The starting design is an 81-residue helical minibinder that lays its first two helices against a surface made mostly of loops. Its target is a blue (type 1) copper domain-containing protein from Pseudomonadota.

Target: MRGTFRLNWERAVRDRGLLFLLAGALSMPAEAMAATYVVVIEQMRFEPPALTVTRGDRVVWVNKDLFPHTATADKKSFDSHDISPDASWSYVARDAGSYAYSCTLHPTMHAILNVR

Starting design: QSAEETARRYARELSDAEARWARRNPNPTREEREAEQERALGQAGLMVAAAMERANPEEKILFILLYLYLKKKLIIFFASQ

Predicted complex (target, then binder):
Amino acid sequence: MRGTFRLNWERAVRDRGLLFLLAGALSMPAEAMAATYVVVIEQMRFEPPALTVTRGDRVVWVNKDLFPHTATADKKSFDSHDISPDASWSYVARDAGSYAYSCTLHPTMHAILNVR
Amino acid sequence: QSAEETARRYARELSDAEARWARRNPNPTREEREAEQERALGQAGLMVAAAMERANPEEKILFILLYLYLKKKLIIFFASQ
């Protein structure tokens, strides 16, 4: 007990370095691990018309127009369907790539989502 | 979708927008009515202008007539609010 206590105490001190590393990792803000981006749909446009995100990030399309819109990838890798006026649609970008998309209801509306 | 089908859809979209706004704004002020009318006229103009970009001459006539209809419709709607 006497020598074992001292040895256990010294082992506990050495293990504090590992605990600080874990505490440091646990102290990272959730925002730094994944981010949320907003694409505003207004004036018959996507703003920004080109957005770059990282895998795991969330993208939210917010429709500020009086008309329904969609965010539909040309190759259909994502499709919001109708986003009603004042509604939004959320998408988590899981696969790296360059995704051209448009509104299927108003075909002059184009944008690009790049996922790193 | 044909130009006529597109024009009918745009007219329905505007009617739905009017109905939504009226439900959300049962007692609008004059300033609120005027601001929304200006916003709605601007968006109707942008929507029709986008359709005109790909239109042939006959379709352009259709979309011009559509815009005049939507404008009149919005003015009458907001005058009644």
């Amino acid at each position: 007990m006497r020598g074992t206590f001292r040895l256990n105490w010294e082992r506990a001190v050495r293990d504090r370095g590992l605990l600080f590393l874990l505490a440091g990792a646990l102290s990272m803000p959730a925002e730094a691990m994944a981010a949320t981006y907003v694409v505003v749909i207004e004036q018959m446009r996507f703003e920004p018309p080109a957005l770059t995100v990282t895998r795991g990030d969330r993208v939210v399309w917010v429709n500020k127009d009086l008309f329904p819109h969609t965010a539909t990838a040309d190759k259909k890798s994502f499709d919001s369907h109708d986003i009603s006026p004042d509604a939004s649609w959320s998408y988590v970008a899981r696969d790296a790539g360059s995704y051209a998309y448009s509104c299927t209801l108003h075909p002059t509306m184009h944008a690009i989502l790049n996922v790193r | 979708q044909s130009a006529e089908e597109t024009a009918r859809r745009y007219a329905r979209e505007l009617s739905d927008a009017e109905a939504r706004w009226a439900r959300r704004n049962p007692n609008p002020t004059r300033e609120e009515r005027e601001a929304e009318q200006e916003r709605a006229l601007g968006q109707a103009g942008l929507m029709v202008a986008a359709a005109m970009e790909r239109a042939n001459p006959e379709e352009k006539i259709l979309f011009i007539l559509l815009y005049l209809y939507l404008k009149k419709k919005l003015i009458i709607f907001f005058a009644s609010q």

Every structure and binding change here is computed, not measured.

From binder helix 1, R9, Y10, E13 and L14 meet a target patch of F67, P68, L105 and H106. From helix 2, R39 and Q43 hydrogen-bond to the target's K64–L66 loop, while L46, M47 and A50 lie against target Q43, M44 and T108, respectively. Each variant is built on and compared with the template, the best design so far.

Can you say whether L46H raises binding?

Prediction: It doesn't; it lowers it sharply. Binder L46 rests against target Q43, but with histidine no reliable bound arrangement emerges. A polar ring may be a poor substitute for leucine's nonpolar surface.

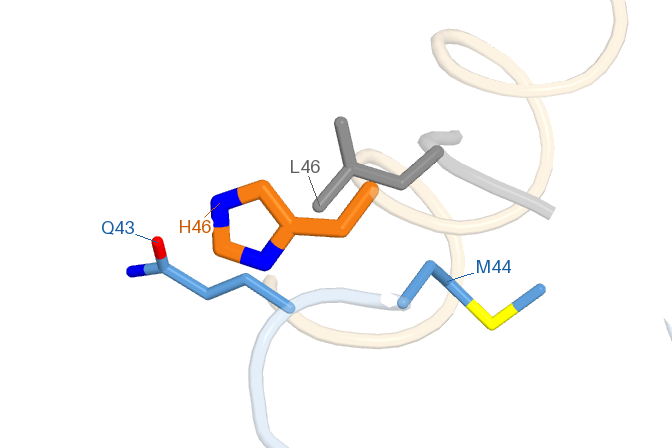
L46H beside target Q43 and M44, with the old side chain gray, the new one orange and target residues blue. These views use one predicted model apiece and draw its polar contacts as dashes; the text follows the consensus of the predictions, so the two can differ.

Could E13D/A50D cost the binder some of its grip?

Prediction: No, the grip tightens greatly, and this becomes the template. Where A50 only touched target T108, D50 hydrogen-bonds to its side chain and backbone and also meets target M44 and H106. The shorter D13 stays against target F67 and P68 but loses the hydrogen bond to H106. The new bonds plausibly help, though neither mutation is tested alone.

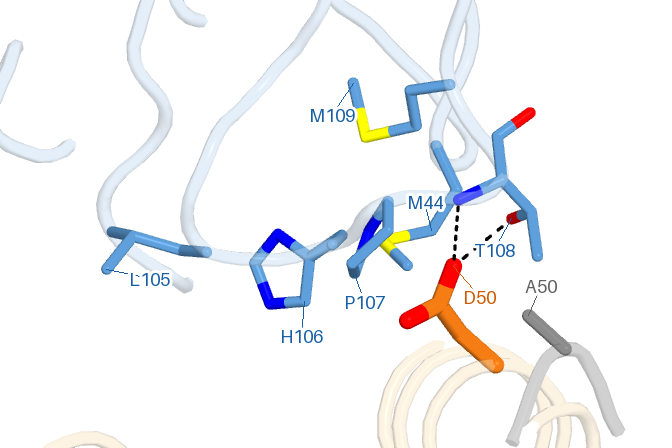
A50D among target M44, H106 and T108.

True or false: does D13F strengthen binding?

Prediction: False; binding gets much weaker. Phenylalanine touches target F67 and P68 as aspartate does, but binder R9 loses its packing against target L105. The ring's bulk may disturb how helix 1 sits.

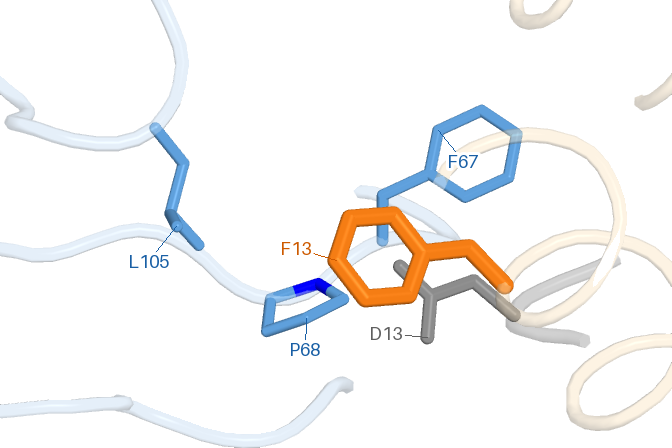
D13F with target F67, P68 and L105.

Does Q43L/D50Y raise binding?

Prediction: It doesn't; binding drops steeply. The variant has no dependable modelled placement. It replaces the side chains that hydrogen-bond to target D65, L66 and T108, a likely cause, although the two mutations' effects cannot be separated.

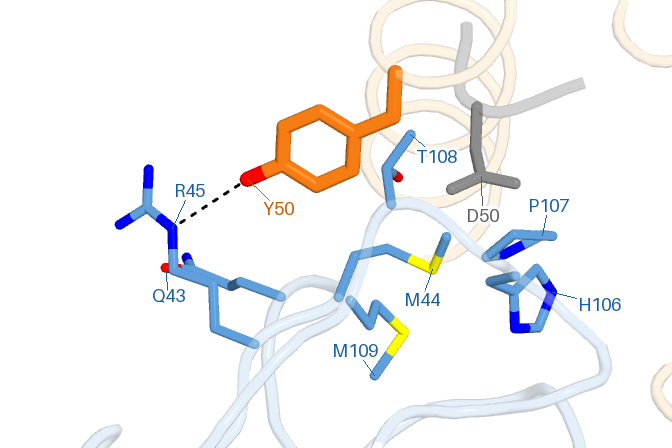
D50Y near target M44, H106 and T108.

Could Q43K weaken the binder's hold?

Prediction: Yes, the hold loosens greatly. Binder Q43 hydrogen-bonds to target D65 and the L66 backbone, whereas lysine yields no convincing complex. Its charge apparently cannot replace an amide that both donates and accepts hydrogen bonds.

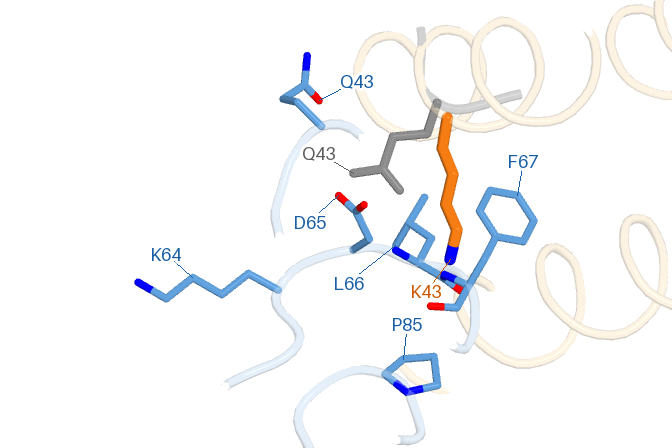
Q43K laid onto the template's pose, near target D65, L66 and F67.

True or false: does D13R improve binding?

Prediction: False; binding is far weaker. Arginine leaves target F67 and P68 for P85, the binder shifts, and its R9, Y10 and L14 lose their packing. Together with D13F, this suggests little room for a large side chain here.

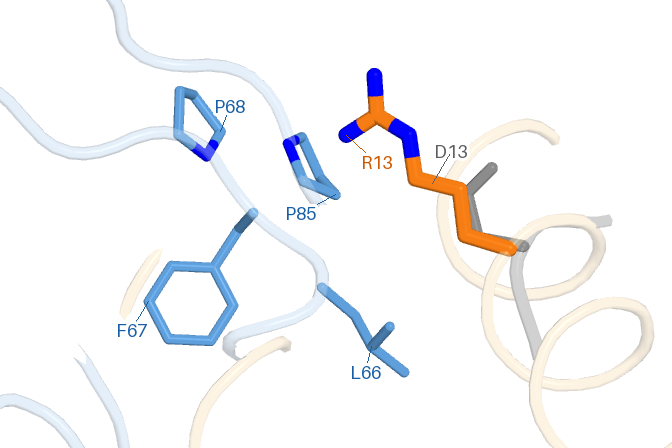
D13R near target F67, P68 and P85, with the old binder laid onto the new pose.

Would you say R9K/D50S raises binding?

Prediction: It doesn't; binding is flat and the template stays. K9 still lies against target L105, whose backbone gains a hydrogen bond from binder Y10. S50 gives up much of aspartate's contact but keeps a hydrogen bond to target T108, so a small polar residue may suffice in this pairing.

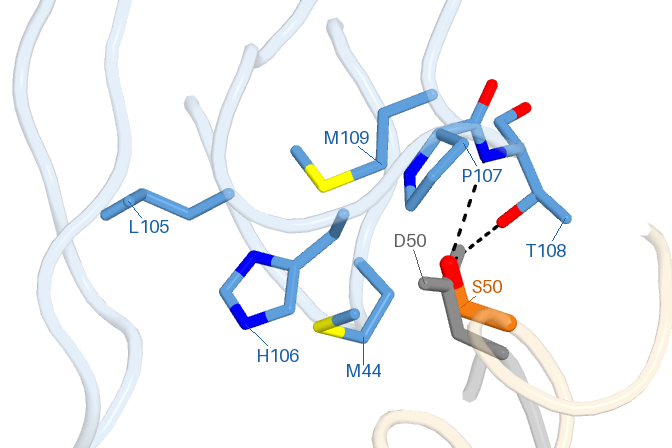
D50S with target M44, H106 and T108.

Could A44L cost the binder some grip?

Prediction: No, the grip tightens, and L44 is carried forward. Both alanine and leucine at this helix 2 position only graze target F67, so the contacts do not explain the gain.

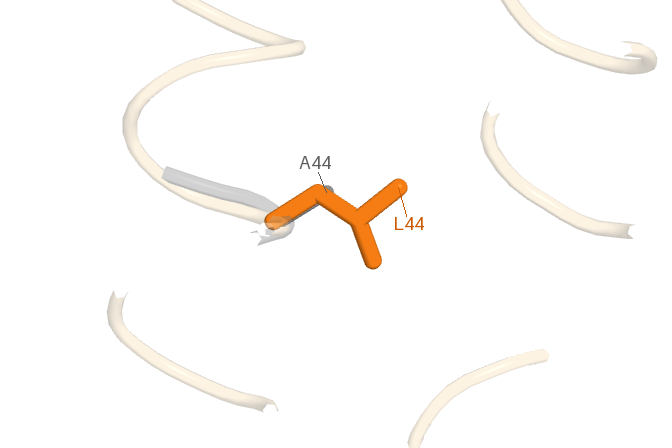
A44L, with no target residue close enough to draw.

True or false: does E53A/A79P strengthen binding?

Prediction: False; binding gets weaker. A53 nearly loses glutamate's contact with target T108, while binder R54 gains one with target P107. Binder position 79 has no lasting target contact, but proline could unsettle the end of helix 3. Either mutation might be responsible.

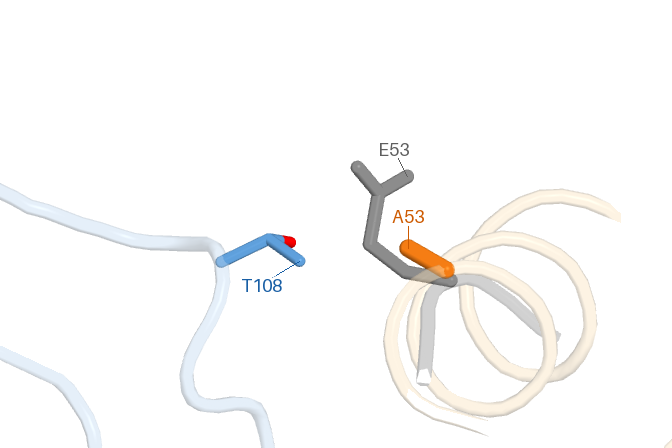
E53A beside target T108.

Does L14V raise binding?

Prediction: It does, and V14 joins the template. Both side chains sit against target F67. The smaller valine may fit the ring more comfortably, though the contacts show no difference.

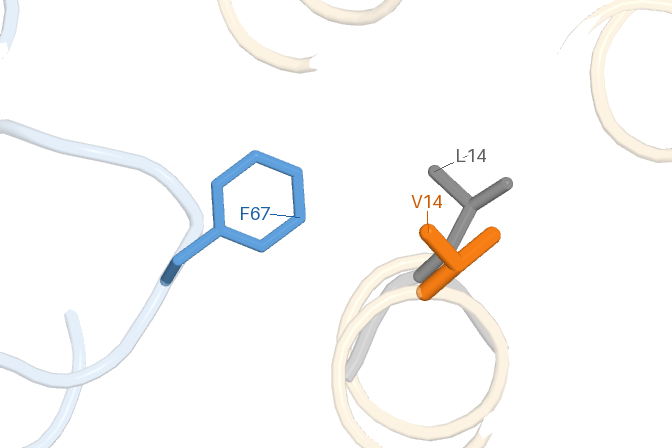
L14V beside target F67.

Could E36S loosen the binder's grip?

Prediction: No, the grip stays as before, and so does the template. E36, on helix 2, merely brushes target L66, so serine's loss of that contact probably matters little.

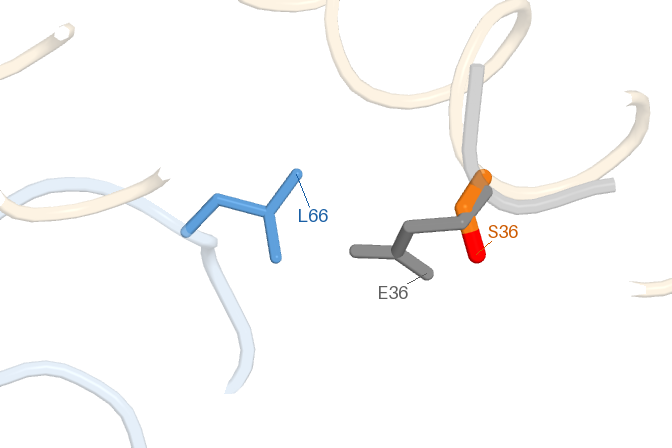
E36S near target L66.

True or false: does L46T strengthen binding?

Prediction: False; binding weakens. Binder L46 now spans target Q43 and M44, while threonine reaches only M44. Binder R9 also trades its hydrogen bond to the target's L105 backbone for a salt bridge with D82. As with histidine, a more polar residue seems to cover this spot less well.

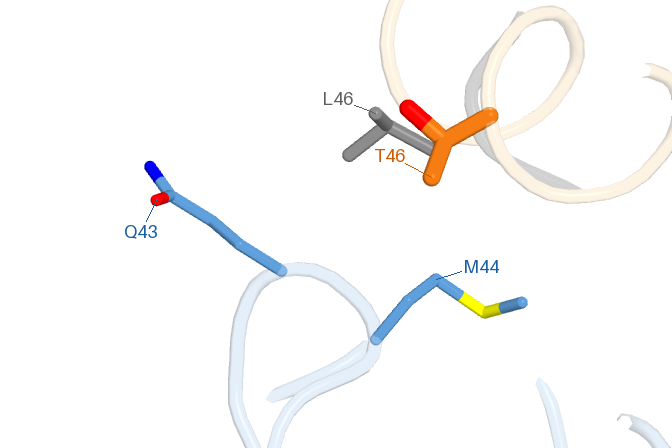
L46T with target Q43 and M44.

Can you say whether R54V raises binding?

Prediction: It does, and V54 is kept. Arginine only skims target P107, whereas valine settles against it. Binder D50 also reaches that proline, and M47 gains contact with target M44. A compact nonpolar side chain likely suits the proline ring.

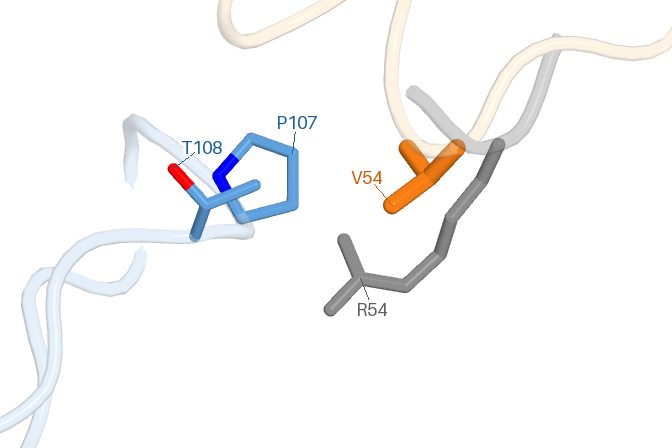
R54V near target P107 and T108.

Could E53A/L65K cost the binder some of its hold?

Prediction: No, the hold is about the same, and neither mutation is kept. A53 again retains little contact with target T108, and neither leucine nor lysine at binder position 65, on helix 3, steadily meets the target.

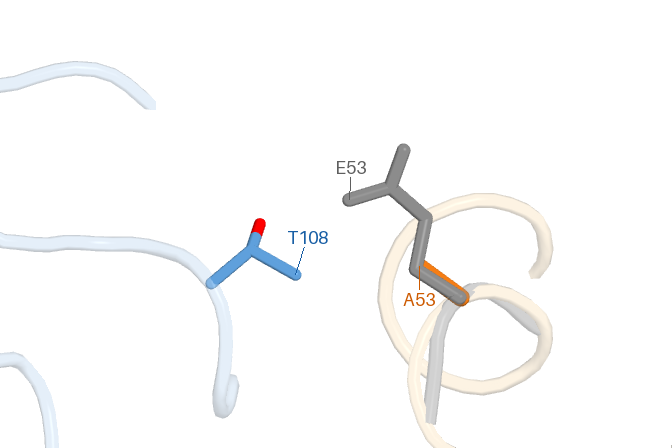
E53A next to target T108.

True or false: does E53A alone strengthen binding?

Prediction: False; binding is essentially unchanged, and E53 stays. Its contact with target T108 appears dispensable. This points toward A79P as the cause of the earlier loss, although the template has changed since.

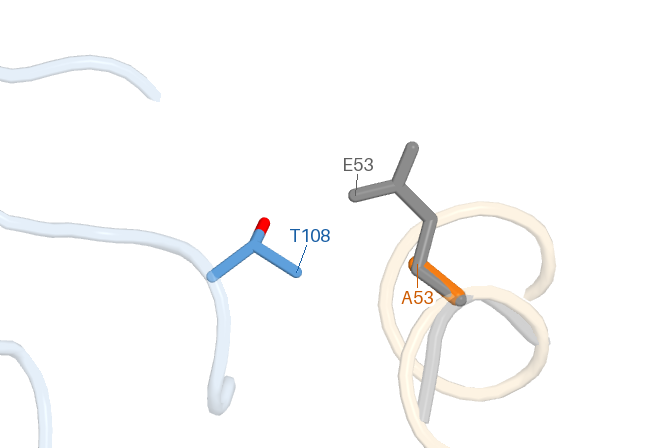
E53A with target T108.

Does D50Y alone raise binding?

Prediction: It doesn't; it lowers it greatly. Tyrosine still touches target M44 and T108 but loses the hydrogen bonds to T108 and the contacts with H106 and P107. Binder E53 and V54 also lose hold of that loop, suggesting that the ring props helix 2 away.

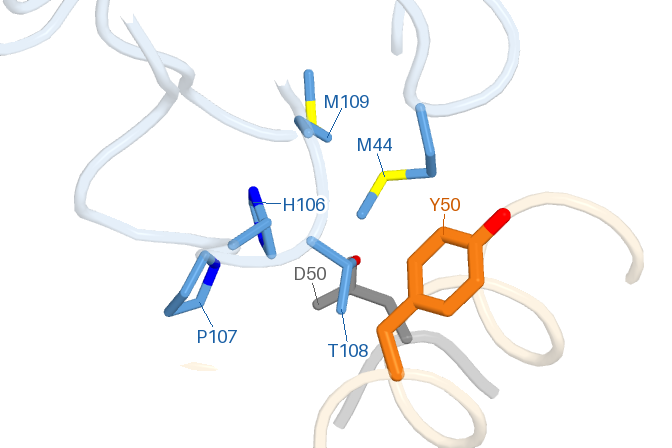
D50Y among target M44, H106, P107 and T108.

Could G42R loosen the grip?

Prediction: No, the grip stays much the same, and G42 remains. Glycine makes no steady contact and arginine only grazes target Q43, so this helix 2 position seems peripheral.

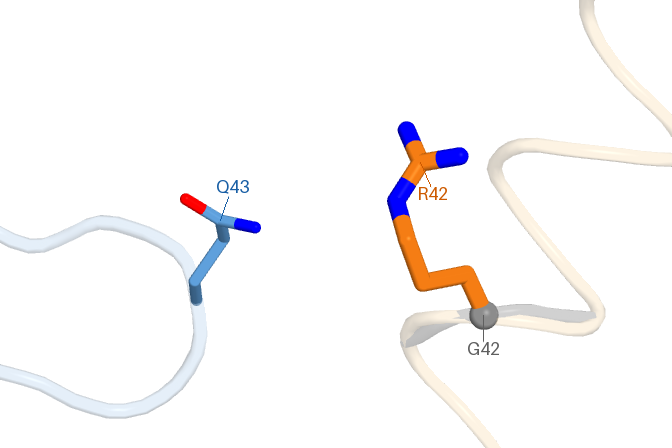
G42R near target Q43.

True or false: does R39H strengthen binding?

Prediction: False; binding hardly changes, and R39 stays. Histidine keeps the contact with target L66 but drops the hydrogen bond to the K64 backbone, which apparently contributes little.

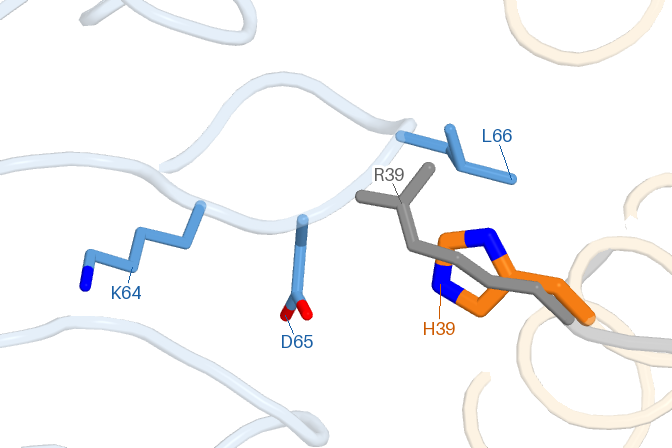
R39H beside target K64, D65 and L66.

The best design overall carries E13D/L14V/A44L/A50D/R54V and is predicted to bind far better than the start.

Final design: QSAEETARRYARDVSDAEARWARRNPNPTREEREAEQERALGQLGLMVADAMEVANPEEKILFILLYLYLKKKLIIFFASQ

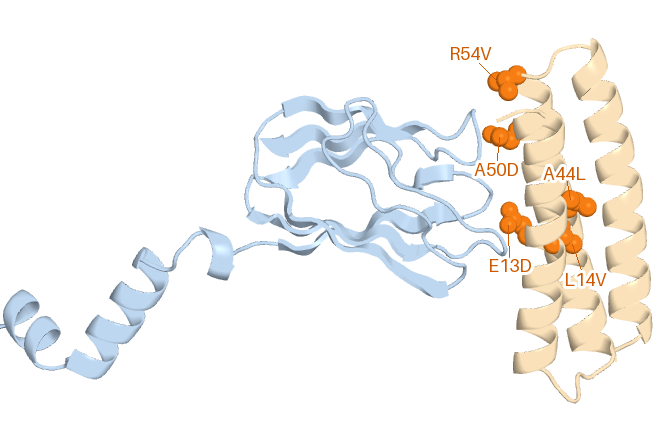
The final complex, with the target pale blue, the binder pale orange and side chains that differ from the start as orange spheres.

Against this target, the predictions favor polar anchors on binder helix 2: glutamine at 43 to hydrogen-bond with target D65 and L66, and a small polar residue at 50 to bond with target T108, either aspartate or, alongside R9K, serine. Around them they favor nonpolar side chains: leucine at 46 across target Q43 and M44, valine at 54 on target P107, and leucine at 44, for reasons that remain unclear. On helix 1, they favor compact residues facing target F67, with aspartate at 13 and valine at 14.

Binder positions 36, 39, 42 and 53 tolerate the single mutations tried. The predictions argue against bulky residues at 13 or 50, lysine at 43, histidine or threonine at 46 and, less certainly, proline at 79.